A minibinder against a DUF2750 domain-containing protein from Tenderia

The starting design was a 63-residue minibinder that sat against its target, a DUF2750 domain-containing protein from Tenderia, by pairing its own strands with the target's. All structures and effects on binding described here were computed rather than measured.

Target sequence: MSKPLSTTELDAIERMPAEQRYDYFIRKTVELKQVWGLAGDEGWVILTEAGEEHLPVWPHREMAAAWASGEFADCQPQAIPLTDWLDKWLPGMERDELLPAVCPDKEGDCIIVAAAELLHETHAAGAQ

Starting binder: QLPEDFEFSGISEEEYRRIKERGRYHVKIQMEGGELVIIIYDEEGLQARVRVERVLADPDFQR

Modelled complex:
Amino acid sequence: MSKPLSTTELDAIERMPAEQRYDYFIRKTVELKQVWGLAGDEGWVILTEAGEEHLPVWPHREMAAAWASGEFADCQPQAIPLTDWLDKWLPGMERDELLPAVCPDKEGDCIIVAAAELLHETHAAGAQ
Amino acid sequence: QLPEDFEFSGISEEEYRRIKERGRYHVKIQMEGGELVIIIYDEEGLQARVRVERVLADPDFQR
């Protein structure tokens, strides 16, 4: 089990530019062996727009939990094991044109990438 | 008066496709006037504002 983030650590991550949080996400998901999304009783939170679908994901439960309010108050953080993320989620997301929205901060800033690109970069970071 | 355009606000469809073709882009996900929106940026200062809907889905690939 990973240790809870301190308030100081959370603040430091939230102050990173979105590009730095993207790199942080890759390193931490490899280190902690899990990815966090938001889920409710009916399934996982996906944001849909004209022909595009986005899956918000975080490296820490606490960051995802900060989004479990307002429009997402009926949802909660839910973990995806890294092996499922790499073997099932990212390949399936690429086929379904579902793009990860990587580590939105409290202001909603993040990087969106192709699932195949994130898969490749996560393997390169030593996901084995 | 600004239209309630959900797509390509402030940029052309061609410019929107160029942003998407980079395969990596910066966004801001936020509430505006009770609606959830994604604002898409590029390095040249172009922006698209798109209304999004939250859905709950159970993807087959995760099973």

The binder's first strand made backbone hydrogen bonds along target G108 to A114, and its fourth strand did the same along target W44 to T48. Several basic binder side chains met acidic target residues, and binder F61, in a loop, rested on target W89, G92 and M93. Each variant was compared with the template, meaning the best design up to that point.

H26R, in the first strand, was expected to help. Histidine had lain against target A18 and I111, whereas arginine kept I111 and formed a salt bridge with target D109, taking that role from binder K28. A long, positive side chain probably suited this spot by offering both packing and charge pairing. This variant became the template.

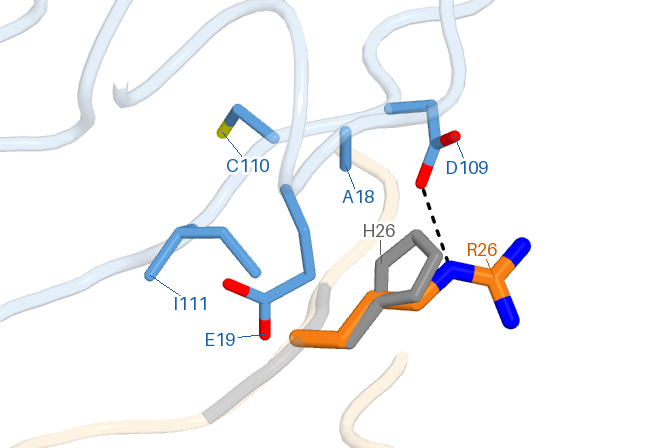
H26R beside target D109 and I111, with the old side chain gray, the new one orange and target residues blue. These views use one predicted model apiece and draw its polar contacts as dashes; the description keeps to bonds found in a majority of the models.

E4A, in a loop near the binder's N-terminus, was predicted to be neutral. Neither side chain had a lasting contact with the target, and the template stayed as it was.

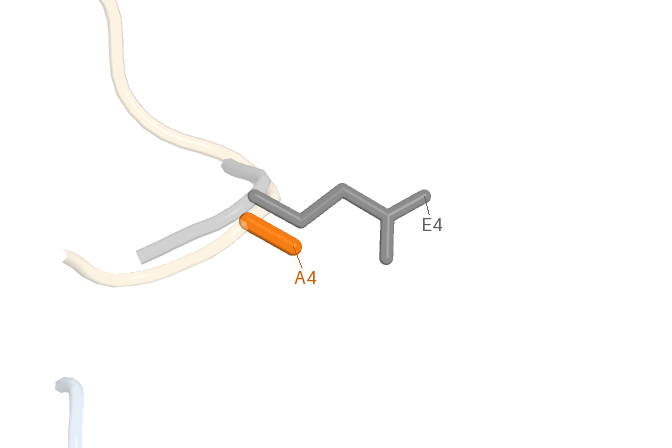
E4A, with no target residue near enough to draw.

D58E, in the loop after the fourth strand, was expected to make little difference. Aspartate had grazed target E42, and the longer glutamate lay against target G43 without finding a charged partner. It was not kept.

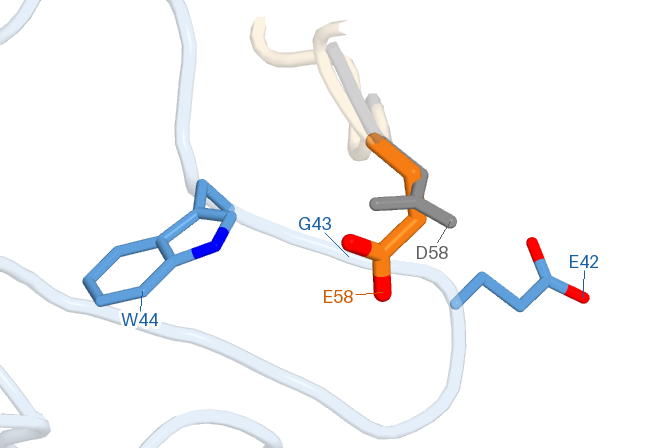
D58E near target E42, G43 and W44.

R26F was predicted to be deleterious. The ring touched target A18, E19 and I111 but could not form the salt bridge to target D109. Although binder K28 resumed that pairing, the result suggested that charge served position 26 better than extra nonpolar surface, and arginine stayed.

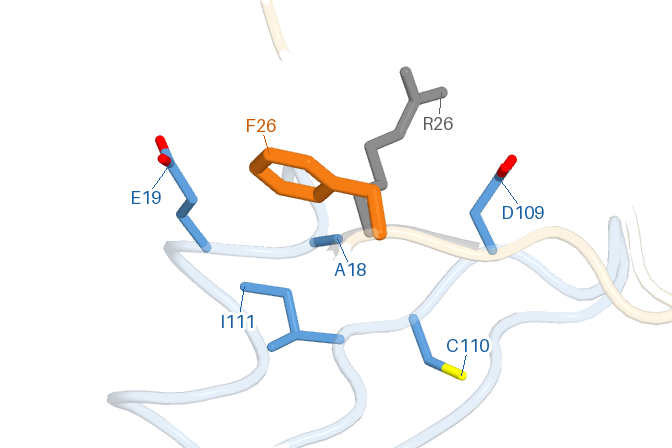
R26F among target A18, E19, D109 and I111.

The variant combining K20R, R54Q and Q62I was expected to be a weaker binder. In the helix, position 20 traded a salt bridge with target E49 for one with target E52, while loop position 62 stayed on target W89. In the fourth strand, glutamine kept target F72 but lost arginine's salt bridge to D74, hydrogen bond to the E71 backbone and contact with L47. Those losses were a plausible cause, though not an isolated one, and all three changes were dropped.

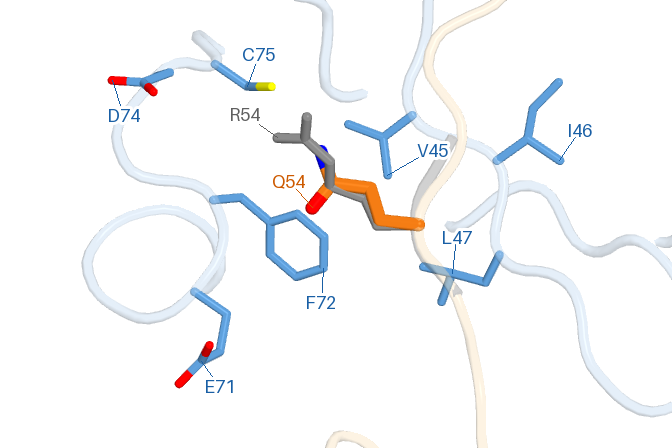
R54Q with target L47, E71, F72 and D74.

Together, V27N, L56A and R63Q were expected to hurt greatly. Asparagine preserved the first strand's backbone bond to target C110 but no longer packed against that residue, and it set a polar amide beside target I112. In the fourth strand, alanine fell short of target V45, while Q63, at the binder's tail, gained a backbone hydrogen bond to target K88. Poorer nonpolar packing on either strand may have been responsible, and the variant was discarded.

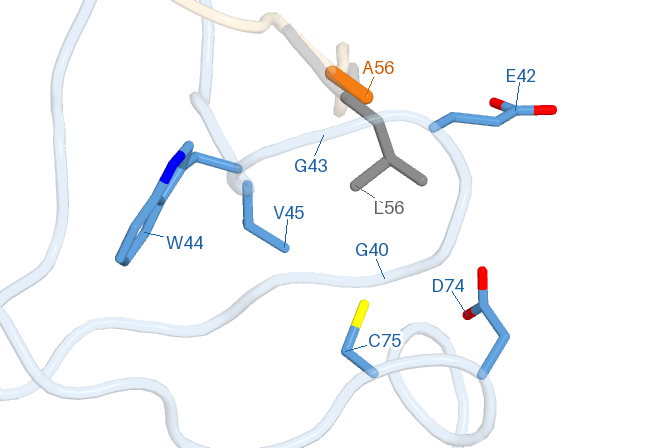
L56A beside target E42, G43 and V45.

K28R, in the first strand, was predicted to be neutral. Lysine had touched target G108 and D109, and arginine shifted to target E107 and G108 with the same charge and no new salt bridge. The template was unchanged.

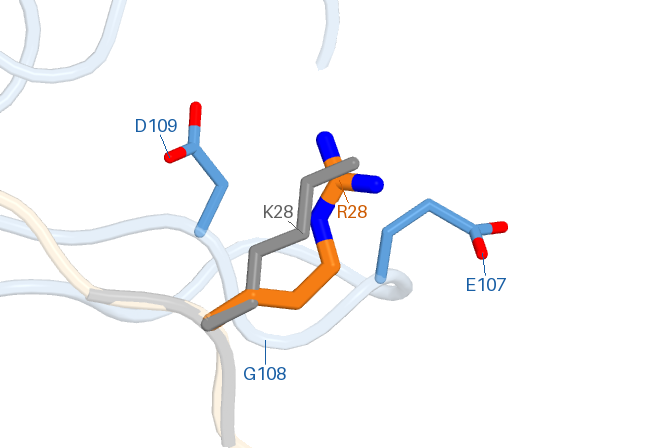
K28R near target E107, G108 and D109.

V55I, in the fourth strand, was expected neither to help nor to hurt. Both branched side chains lay against target I46 and T48, and the backbone bond to I46 persisted. The extra methyl group apparently fitted without adding much, so valine remained.

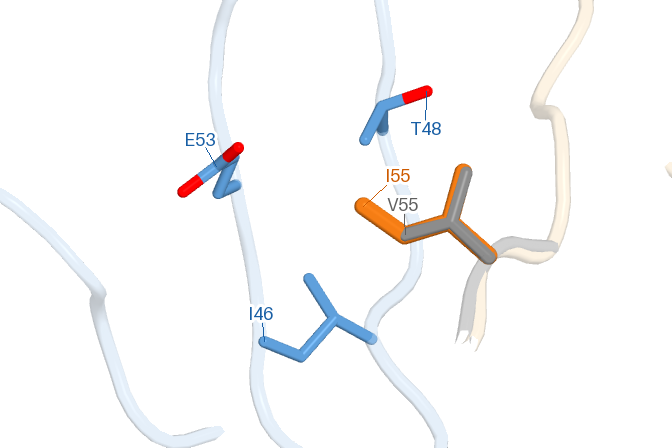
V55I next to target I46 and T48.

With I38R, R51N and A57V, the design was expected to be a much weaker binder. Position 38, in the second strand, lost its faint contact with target H54, and position 51, in the third, still only brushed target T48 and E49. Valine at 57 kept the backbone bond to target W44 and added contact with target I46. These contacts did not explain so large a drop, and none of the changes was carried forward.

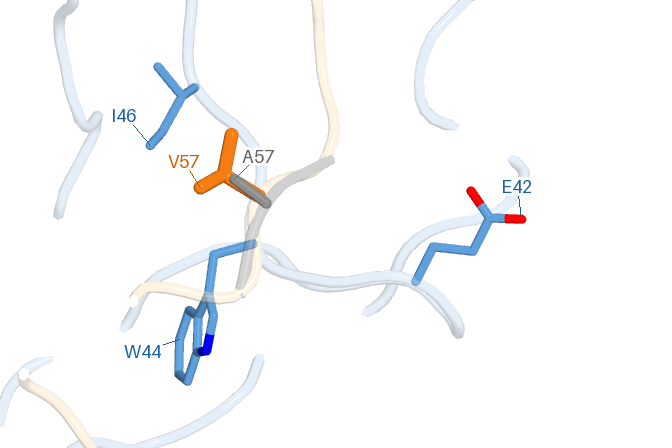
A57V with target E42, W44 and I46.

The combination of K20L, V50A and E53R was predicted to be neutral. Leucine gave up the salt bridge to target E49 but still touched target E52, and alanine, in the third strand, still reached target E49. Position 53 held target T48 through its backbone, which may be why reversing its charge was tolerated. The template was retained.

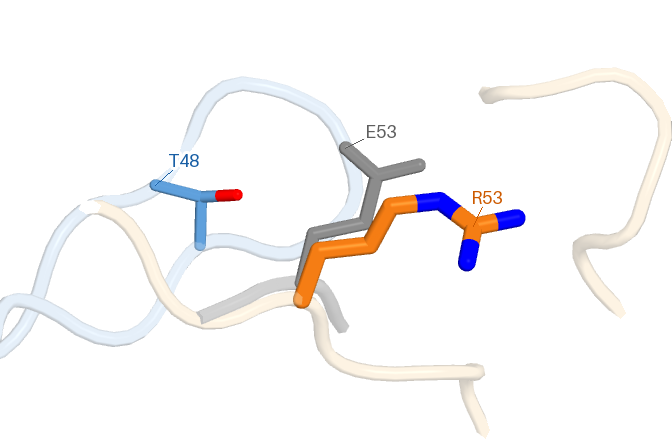
E53R beside target T48.

R24T, in the first strand, was expected to hurt. Arginine had formed salt bridges with target E19, E117 and E121 while lying across target Y22, I111 and V113. Of these, threonine reached only V113. It was probably too short to cover the patch, and it was rejected.

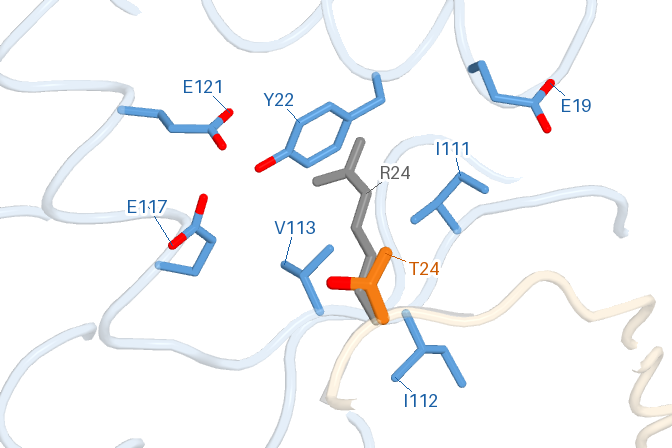
R24T among target Y22, V113, E117 and E121.

A variant carrying R24F, I40T and E53S was expected to bind about as well as the template. Phenylalanine also lost the salt bridges, but it still covered target Y22, I111 and V113. Position 40, in the second strand, remained marginal to target E49, and serine kept the backbone bonds to target T48. Set beside R24T, this suggested that bulk mattered more than charge at 24, although the accompanying changes left room for doubt. The variant was not adopted.

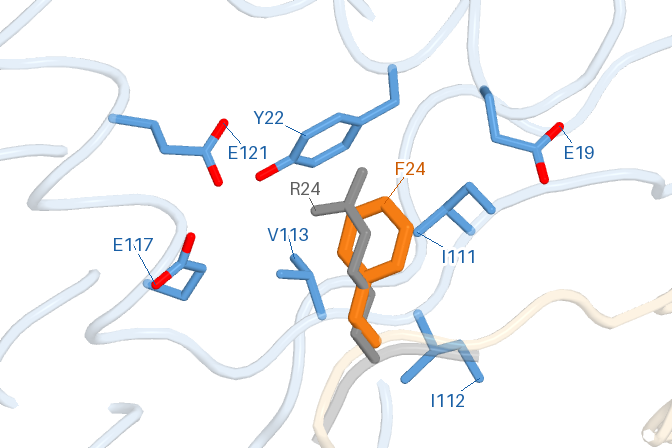
R24F with target Y22, I111 and V113.

L56F was predicted to be neutral. The ring retained leucine's contacts with target E42, G43 and V45 and extended to target G40 and C75. Touching more of the surface brought no evident gain, so leucine stayed.

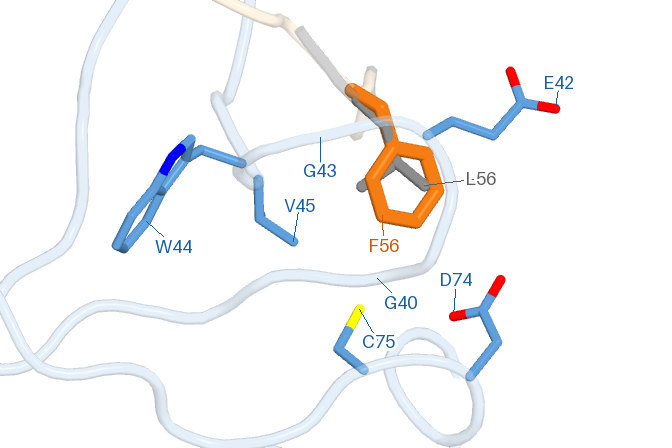
L56F near target G40, G43, V45 and C75.

L56N was likewise expected to have little effect. Asparagine kept leucine's neighbours, added target W44 and made a hydrogen bond to the backbone of target G43. The site therefore seemed to accept polar as well as nonpolar side chains that reached target V45. The template was again unchanged.

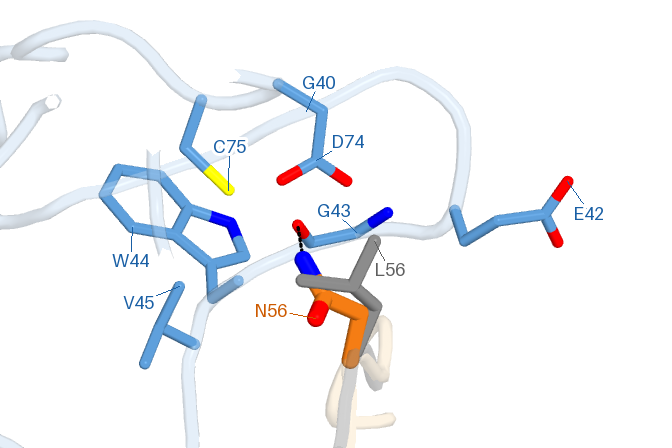
L56N beside target G43, W44 and V45.

K28R, V52A and Q62A together were predicted to be beneficial. Arginine touched target G108 and D109 as lysine had, alanine at loop position 52 drew back from target T48 and E49, and alanine at 62 stayed on target W89. Nearby, binder F61 gained contact with target K88, and binder R63 made a backbone hydrogen bond to it. The smaller side chains may have let the tail settle against the target helix. K28R alone had been neutral, which pointed to the alanines or to the combination without singling out one change. This variant became the template.

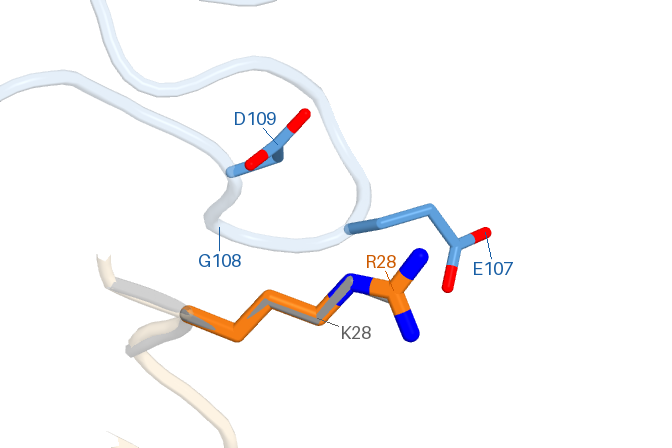
K28R with target E107, G108 and D109.

On this template, E4A was once more predicted to be neutral. The position had no steady hold on the target before or after, and glutamate remained.

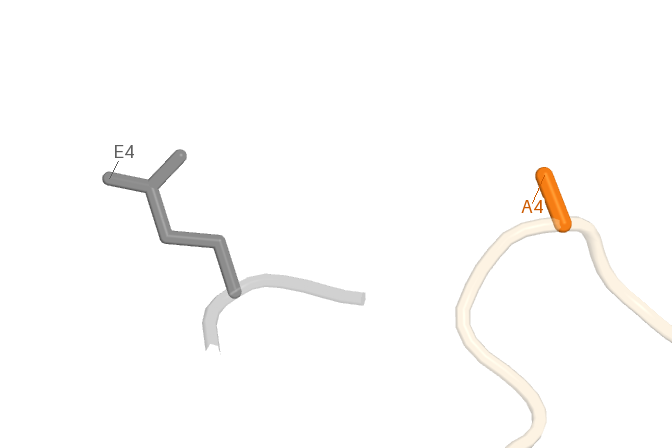
E4A, with the old binder laid onto the new pose and no target residue near enough to draw.

The variant with Y16F, E53K and F61H was expected to be a weaker binder. Removing the hydroxyl at helix position 16 removed a hydrogen bond to target E49, and lysine at 53 kept the strand pairing with target T48 but lost a further backbone bond to it. Histidine at 61 no longer rested on target K88, W89, G92 and M93, and binder R63 let go of target K88. A more polar ring plausibly suited that largely nonpolar patch less well, but the effects could not be separated. The template was kept.

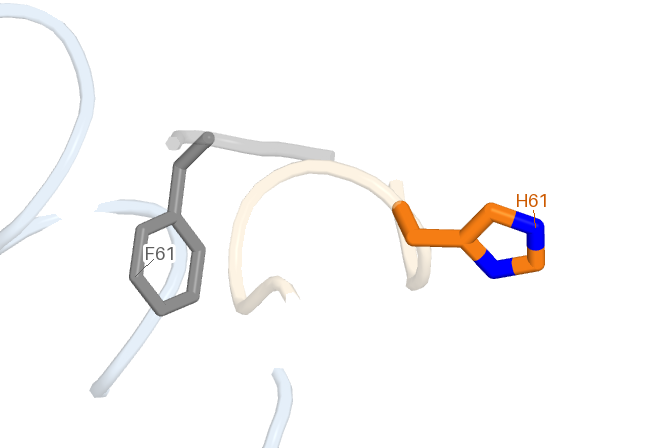
F61H, with the old binder laid onto the new pose and no target residue near enough to draw.

The best design overall carried H26R, K28R, V52A and Q62A. It was expected to be a much stronger binder than the starting design, and its interface was predicted with confidence.

Final binder: QLPEDFEFSGISEEEYRRIKERGRYRVRIQMEGGELVIIIYDEEGLQARVRAERVLADPDFAR

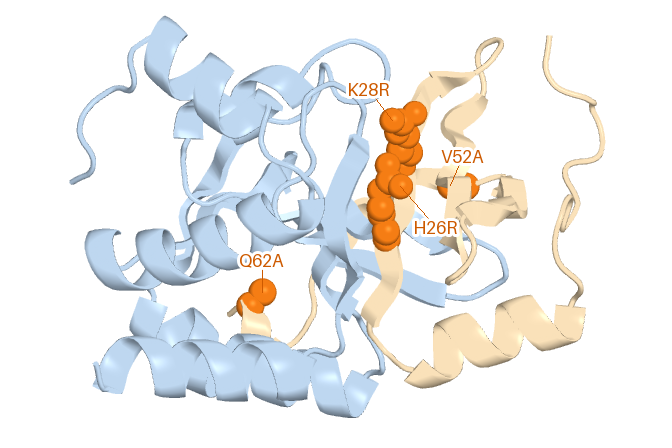
The final complex, with the target pale blue, the binder pale orange and side chains that differ from the start as orange spheres.

The predictions favored a binder that paired with both target strands, through the backbone of positions 23, 25, 27 and 29 on one side and 53, 55 and 57 on the other. On that frame they favored arginine at 26, facing target D109, and a side chain at 24 large enough to cover target Y22, I111 and V113. Less directly, the combined changes supported valine at 27, arginine at 54 near target D74, phenylalanine at 61 against the helix bearing target W89, and alanines at 52 and 62 alongside arginine at 28. Positions 4, 55, 56 and 58 tolerated the single changes tried. The clearest things to avoid were a short side chain such as threonine at 24 and phenylalanine at 26. The largest predicted losses came from V27N with L56A and R63Q, and from I38R with R51N and A57V, although no single change in either set could be blamed.